Let us begin with the starting design, an antibody Fv, and its target, an HPr family phosphocarrier protein from Pelagibaculum spongiae.

Target: MNSLTSSISVALCNRKGLHTRAAGKLVAVASQYDSSLKVNFNGRSADGHSIINLLTLGAPVNSVLELVACGDDAEPLLKAIHQLIASGFDEQEETS

Starting design: VH: EVQLVESGGGLVKPGGSLKLSCTASGFTFSTYSMSWVRQTPEKRLEWVAFISKTGKKKYYPDTVKGRFTISRDNAENTLYLQMSSLKSEDTAIYYCARGRKNRIDYWGLGTTLTVSS VL: DIQMTQSPSSLSASLGGRVTITCKASQDILEVVAWYQHKPGKGPRLLIHYTELLEPGIPSRFSGSGSGRDYSFSISNLEPEDVATYYCLQERSSYSFGAGTKLELK

All structures and binding effects here were computed, not measured. Numbering runs sequentially along each chain, and binder residues are marked heavy or light.

The Fv sat across the target's strands and neighboring loops. Heavy Trp47, Phe50 and Tyr59 and light Tyr95 surrounded the target's Met1, while CDR-H3 made backbone hydrogen bonds with its Asp34 and Ser36. The light chain covered the strands around the target's Lys38, Val68 and Cys70. Each variant was compared with the working design, the best found up to that point.

## Light position 30

Light L30N was predicted to stabilize the complex and entered the working design. Asparagine in this CDR-L1 position rested against the target's Thr5, as leucine had. Elsewhere, hydrogen bonds to the target's Ser3 appeared, while light Tyr50 lost its Leu37 and Val68 contacts. The benefit may therefore have come from a small repositioning.

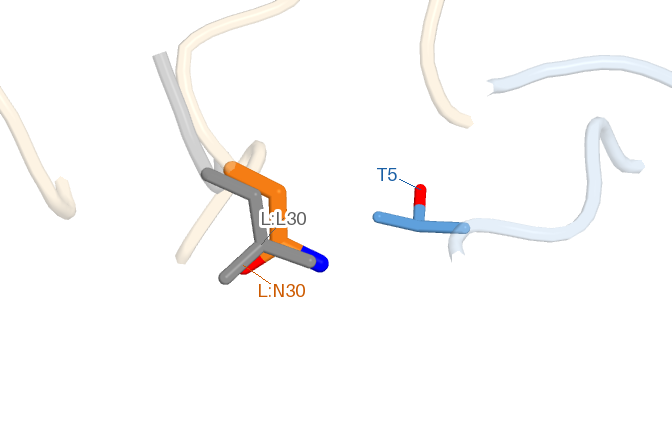
Light L30N beside the target's Thr5, with the old side chain gray, the new one orange and target residues blue. Dashes in these pictures mark polar contacts in a single prediction; the description keeps to bonds found in a majority of the models.

## Heavy position 59

Heavy Y59R was predicted to destabilize the complex. Arginine kept this CDR-H2 position's contact with the target's Met1 and added a salt bridge to its Asp72, but hydrogen bonds to its Ser3 were lost. An exposed charge pair may have been poor compensation for an aromatic ring beside methionine.

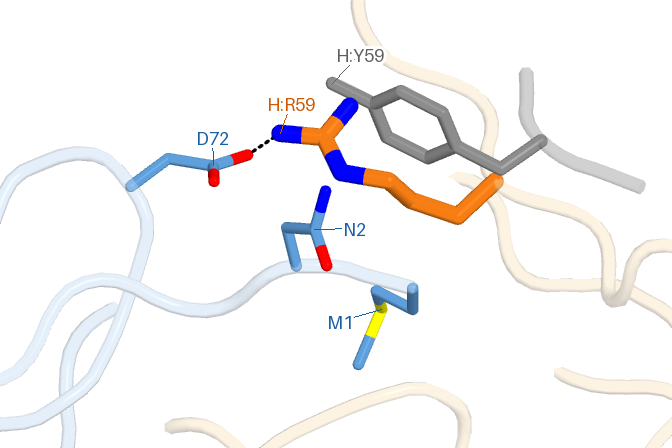
Heavy Y59R with the target's Met1, Asn2 and Asp72.

## Heavy position 101

With heavy K101H, predicted stability was essentially unchanged, and lysine stayed. Histidine preserved CDR-H3's backbone pairing with the target's Ser36, gave up a hydrogen bond to its Ser31, and gained bonds to its Asp34 and His49. Apparently the positive charge was dispensable.

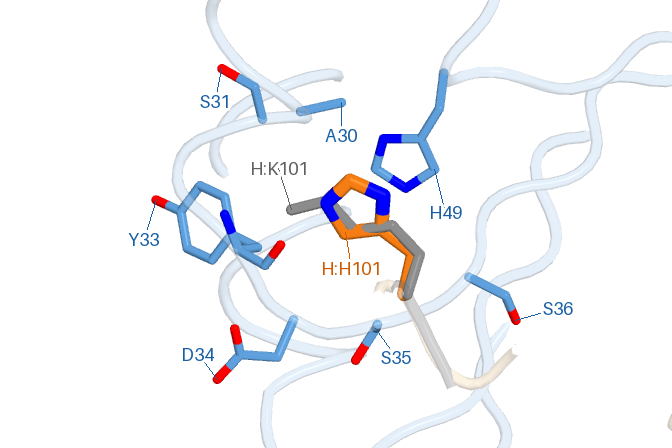
Heavy K101H near the target's Ser31, Asp34, Ser36 and His49.

## Light position 53

Light L53M was predicted to destabilize the complex severely. Leucine in CDR-L2 had lain against the target's Lys38, Ser45, Ala46 and Asp47. With the more flexible methionine, no reliable binding arrangement emerged, so contacts cannot explain the loss.

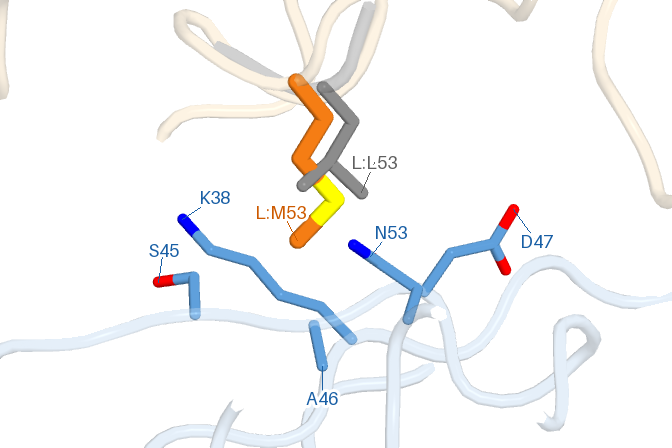
Light L53M near the target's Lys38, Ser45, Ala46 and Asp47.

## Heavy position 103

A large predicted destabilization followed heavy R103G. In the working design, arginine only grazed the target's Asp47, and glycine made no lasting contact. Yet neighboring heavy Lys101 and Asn102 lost hydrogen bonds to the target's backbone, suggesting that glycine loosened CDR-H3.

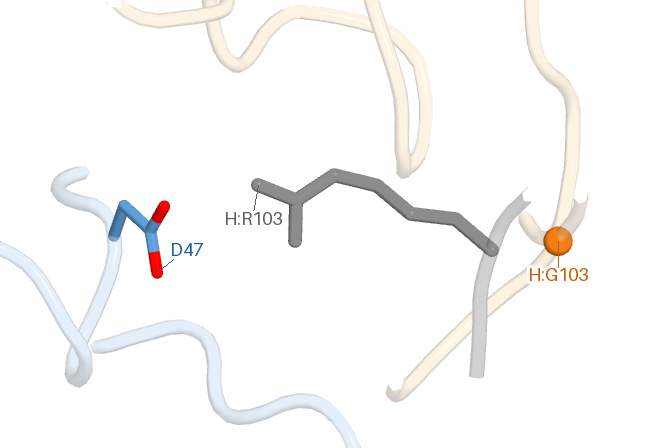
Heavy R103G beside the target's Asp47.

## Heavy 101, light 49 and 53

Together, heavy K101L, light H49N and light L53R were predicted to destabilize the complex greatly. They replaced a lysine bonded to the target's backbone, a framework histidine brushing its Asp47, and the leucine lying across its strand. The variant could not be placed with confidence, leaving the responsible substitution unknown.

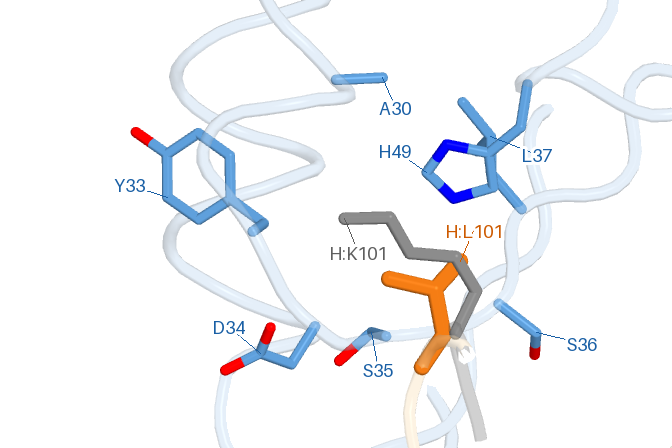
Heavy K101L, laid onto the earlier design's pose, near the target's Asp34, Ser36 and His49.

## Heavy 57 and 101, light 31

Heavy K57R and K101H with light E31D were predicted to destabilize the complex. Heavy Arg57 kept the salt bridge to the target's Asp72 and added one to its Asp34, while heavy His101 again paired with Ser36. But the shorter light Asp31 lost glutamate's salt bridge to the target's Lys38. Since K101H alone was neutral, that lost reach is a plausible, unproven cause.

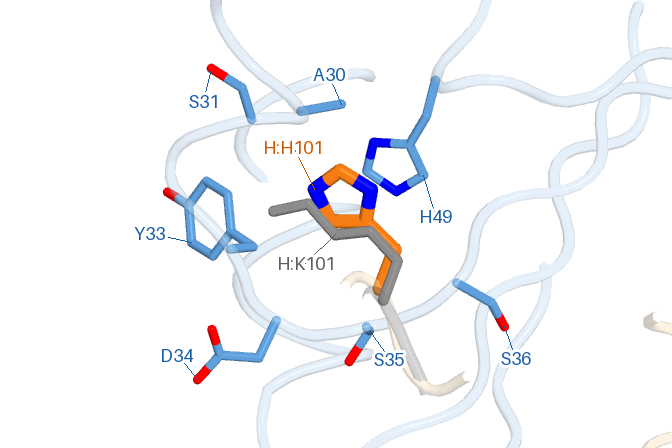
Heavy K101H with the target's Asp34, Ser36 and His49.

## Heavy 102, light 50 and 52

The complex was predicted to be less stable with heavy N102H, light Y50L and light E52F. Histidine lay against the target's Cys70 and Gly71 without asparagine's hydrogen bonds. Leucine touched its Lys38 but no longer Ser36, and phenylalanine could not replace glutamate's hydrogen bond to its Ser45. Trading polar bonds for packing may have been costly.

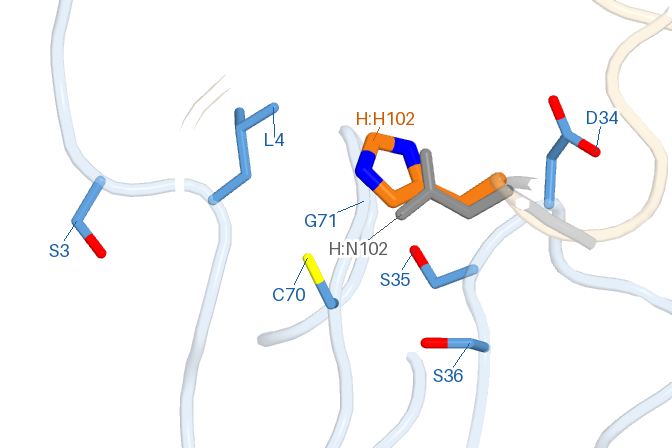
Heavy N102H near the target's Ser3, Asp34, Cys70 and Gly71.

## Heavy 101, light 30 and 53

Combining heavy K101N with light N30K and L53M was predicted to destabilize the complex. Heavy Asn101 bonded to the target's His49 but lacked lysine's bonds to the target's backbone. Light Lys30 still touched its Thr5, and light Met53 retained leucine's contacts except Ser45. Methionine could thus be accommodated here, which cautions against a simple steric explanation for its earlier result.

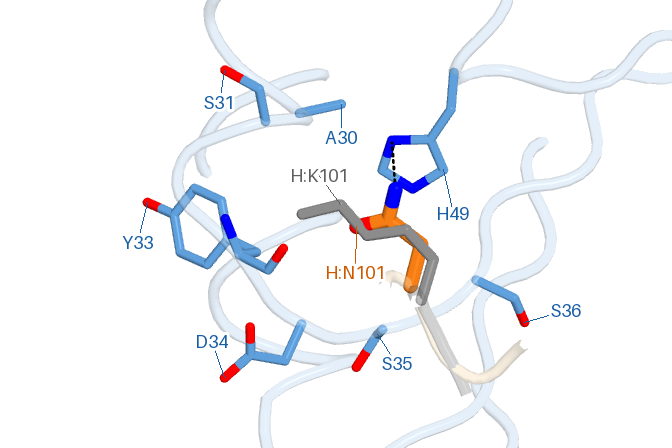
Heavy K101N near the target's Ser31, Tyr33, Ser36 and His49.

## Heavy position 50

Heavy F50P was predicted to destabilize the complex sharply. Phenylalanine had pressed against the target's Met1; with proline, no dependable pose was found. Proline removes both the ring and a backbone hydrogen-bond donor, so it may have distorted the base of CDR-H2 too.

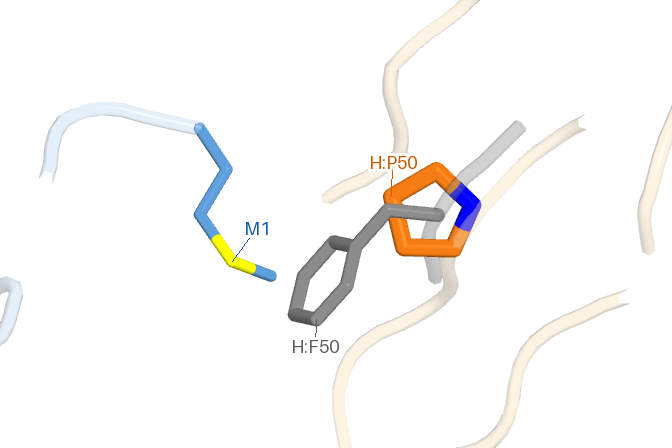
Heavy F50P beside the target's Met1.

## Light position 50

Predicted stabilization followed light Y50F, which was carried forward. Phenylalanine kept tyrosine's contacts with the target's Ser36 and Lys38 and restored packing against its Leu37 and Val68. The hydroxyl had no steady partner in the working design, and removing it probably let the ring settle against this partly nonpolar patch.

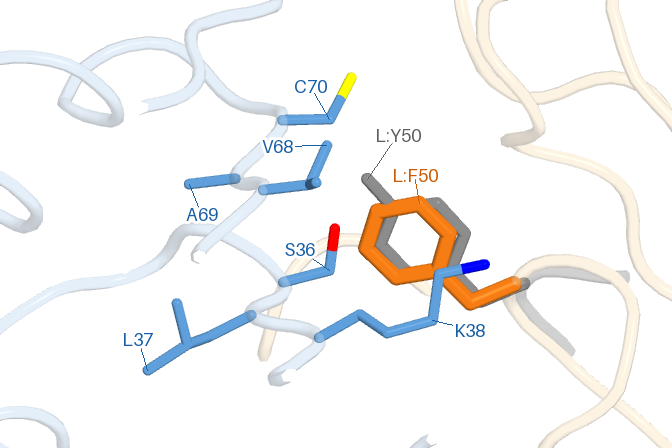
Light Y50F among the target's Ser36, Leu37, Lys38 and Val68.

## Heavy 57, light 32 and 92

Heavy K57H with light V32F and R92Y was predicted to stabilize the complex, and all were kept. Where valine had touched only the target's Cys70, light Phe32 also covered Ser36, Lys38 and Val68. Light Tyr92 lay against the target's Thr5 and Cys70, its backbone bonding to Thr5 instead of Ser3. Heavy His57 exchanged the salt bridge to the target's Asp72 for hydrogen bonding and packing. Broader aromatic coverage is a likely explanation, though no substitution was tested alone.

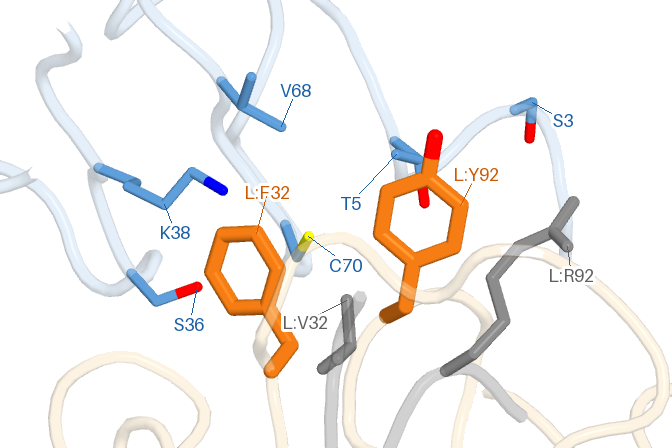
Light V32F and R92Y near the target's Thr5, Ser36, Lys38, Val68 and Cys70.

## Heavy 100 and 101, light 92

For heavy R100S and K101G with light Y92I, the prediction was strong destabilization. Heavy position 100 was marginal to the interface before and after. Heavy Gly101 merely brushed the target loop that lysine had held through backbone bonds, while light Ile92 kept packing against the target's Thr5 and Cys70 but lost the hydrogen bond. Again, glycine may have left CDR-H3 too mobile.

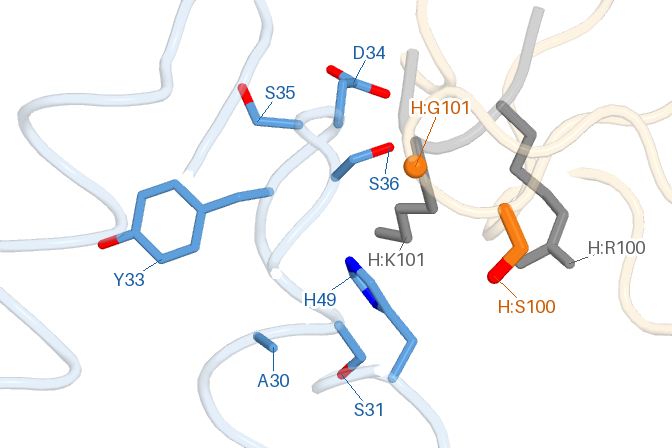
Heavy K101G and R100S near the target's Asp34, Ser36 and His49.

## Heavy 52, light 33 and 93

Heavy S52N with light V33L and S93K was predicted to stabilize the complex and became the working design. Heavy Asn52 hydrogen-bonded to the target's Asp72, which serine had scarcely reached. Light Lys93 traded serine's bond to the target's Asn2 for packing on its Thr5, and light position 33 remained out of steady contact. Packing around the target's Met1 also returned, so the credit cannot be assigned.

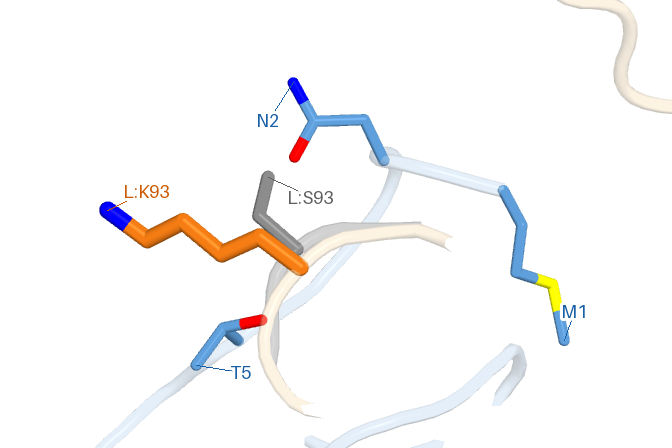
Light S93K with the target's Met1, Asn2 and Thr5.

## Heavy 50 and 52, light 50

Heavy F50N and N52Y with light F50H were predicted to destabilize the complex substantially. Heavy Asn50 lost phenylalanine's contacts with the target's Met1 and Asp72, and heavy Tyr52 bonded to its Asp73 instead of Asp72. Light Phe50 had by now shifted onto the target's Lys38, Ala46 and Asp47; histidine retained only Asp47. Losing both phenylalanines plausibly removed too much packing.

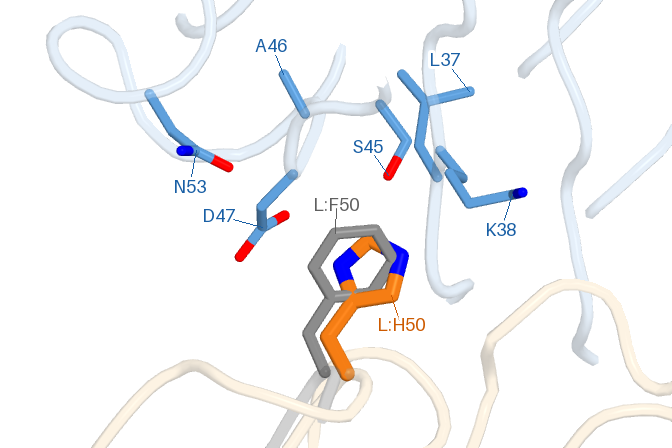
Light F50H near the target's Lys38, Ala46 and Asp47.

## The resulting design

The best design carried heavy S52N and K57H, and light L30N, V32F, V33L, Y50F, R92Y and S93K. Its complex was confidently modelled and predicted to be far more stable than the starting one.

Final design: VH: EVQLVESGGGLVKPGGSLKLSCTASGFTFSTYSMSWVRQTPEKRLEWVAFINKTGKHKYYPDTVKGRFTISRDNAENTLYLQMSSLKSEDTAIYYCARGRKNRIDYWGLGTTLTVSS VL: DIQMTQSPSSLSASLGGRVTITCKASQDINEFLAWYQHKPGKGPRLLIHFTELLEPGIPSRFSGSGSGRDYSFSISNLEPEDVATYYCLQEYKSYSFGAGTKLELK

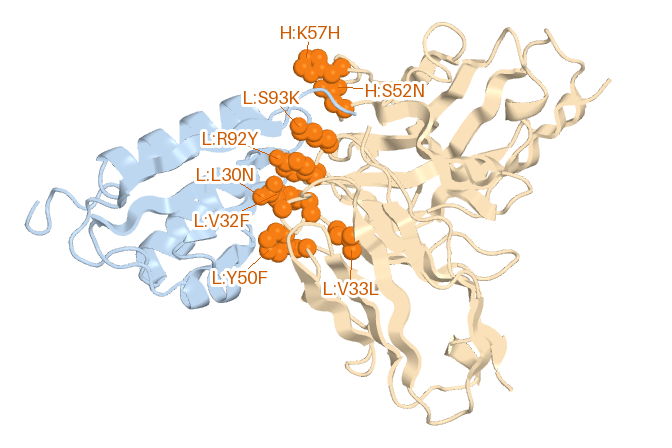
The whole final complex, with the target pale blue, the binder pale orange and side chains that differ from the start as orange spheres.

So what does this target want? The predictions favor aromatic side chains over its strands: phenylalanine at light 32 and 50 and tyrosine at light 92, covering the target's Thr5, Lys38, Ala46, Val68 and Cys70. They also favor keeping heavy Phe50 and Tyr59 around its Met1.

Polar partners belong at the charged sites, with heavy Asn52 and His57 facing the target's Asp72, and light Asn30 and Glu31 meeting its Lys38. Heavy 101 appears to need lysine or histidine, which preserved backbone pairing with the target's Ser36. Several of these preferences rest on combined substitutions.

The predictions argue against glycine in CDR-H3, proline at heavy 50, replacing light Leu53 with methionine, and giving up an aromatic ring merely to add a salt bridge.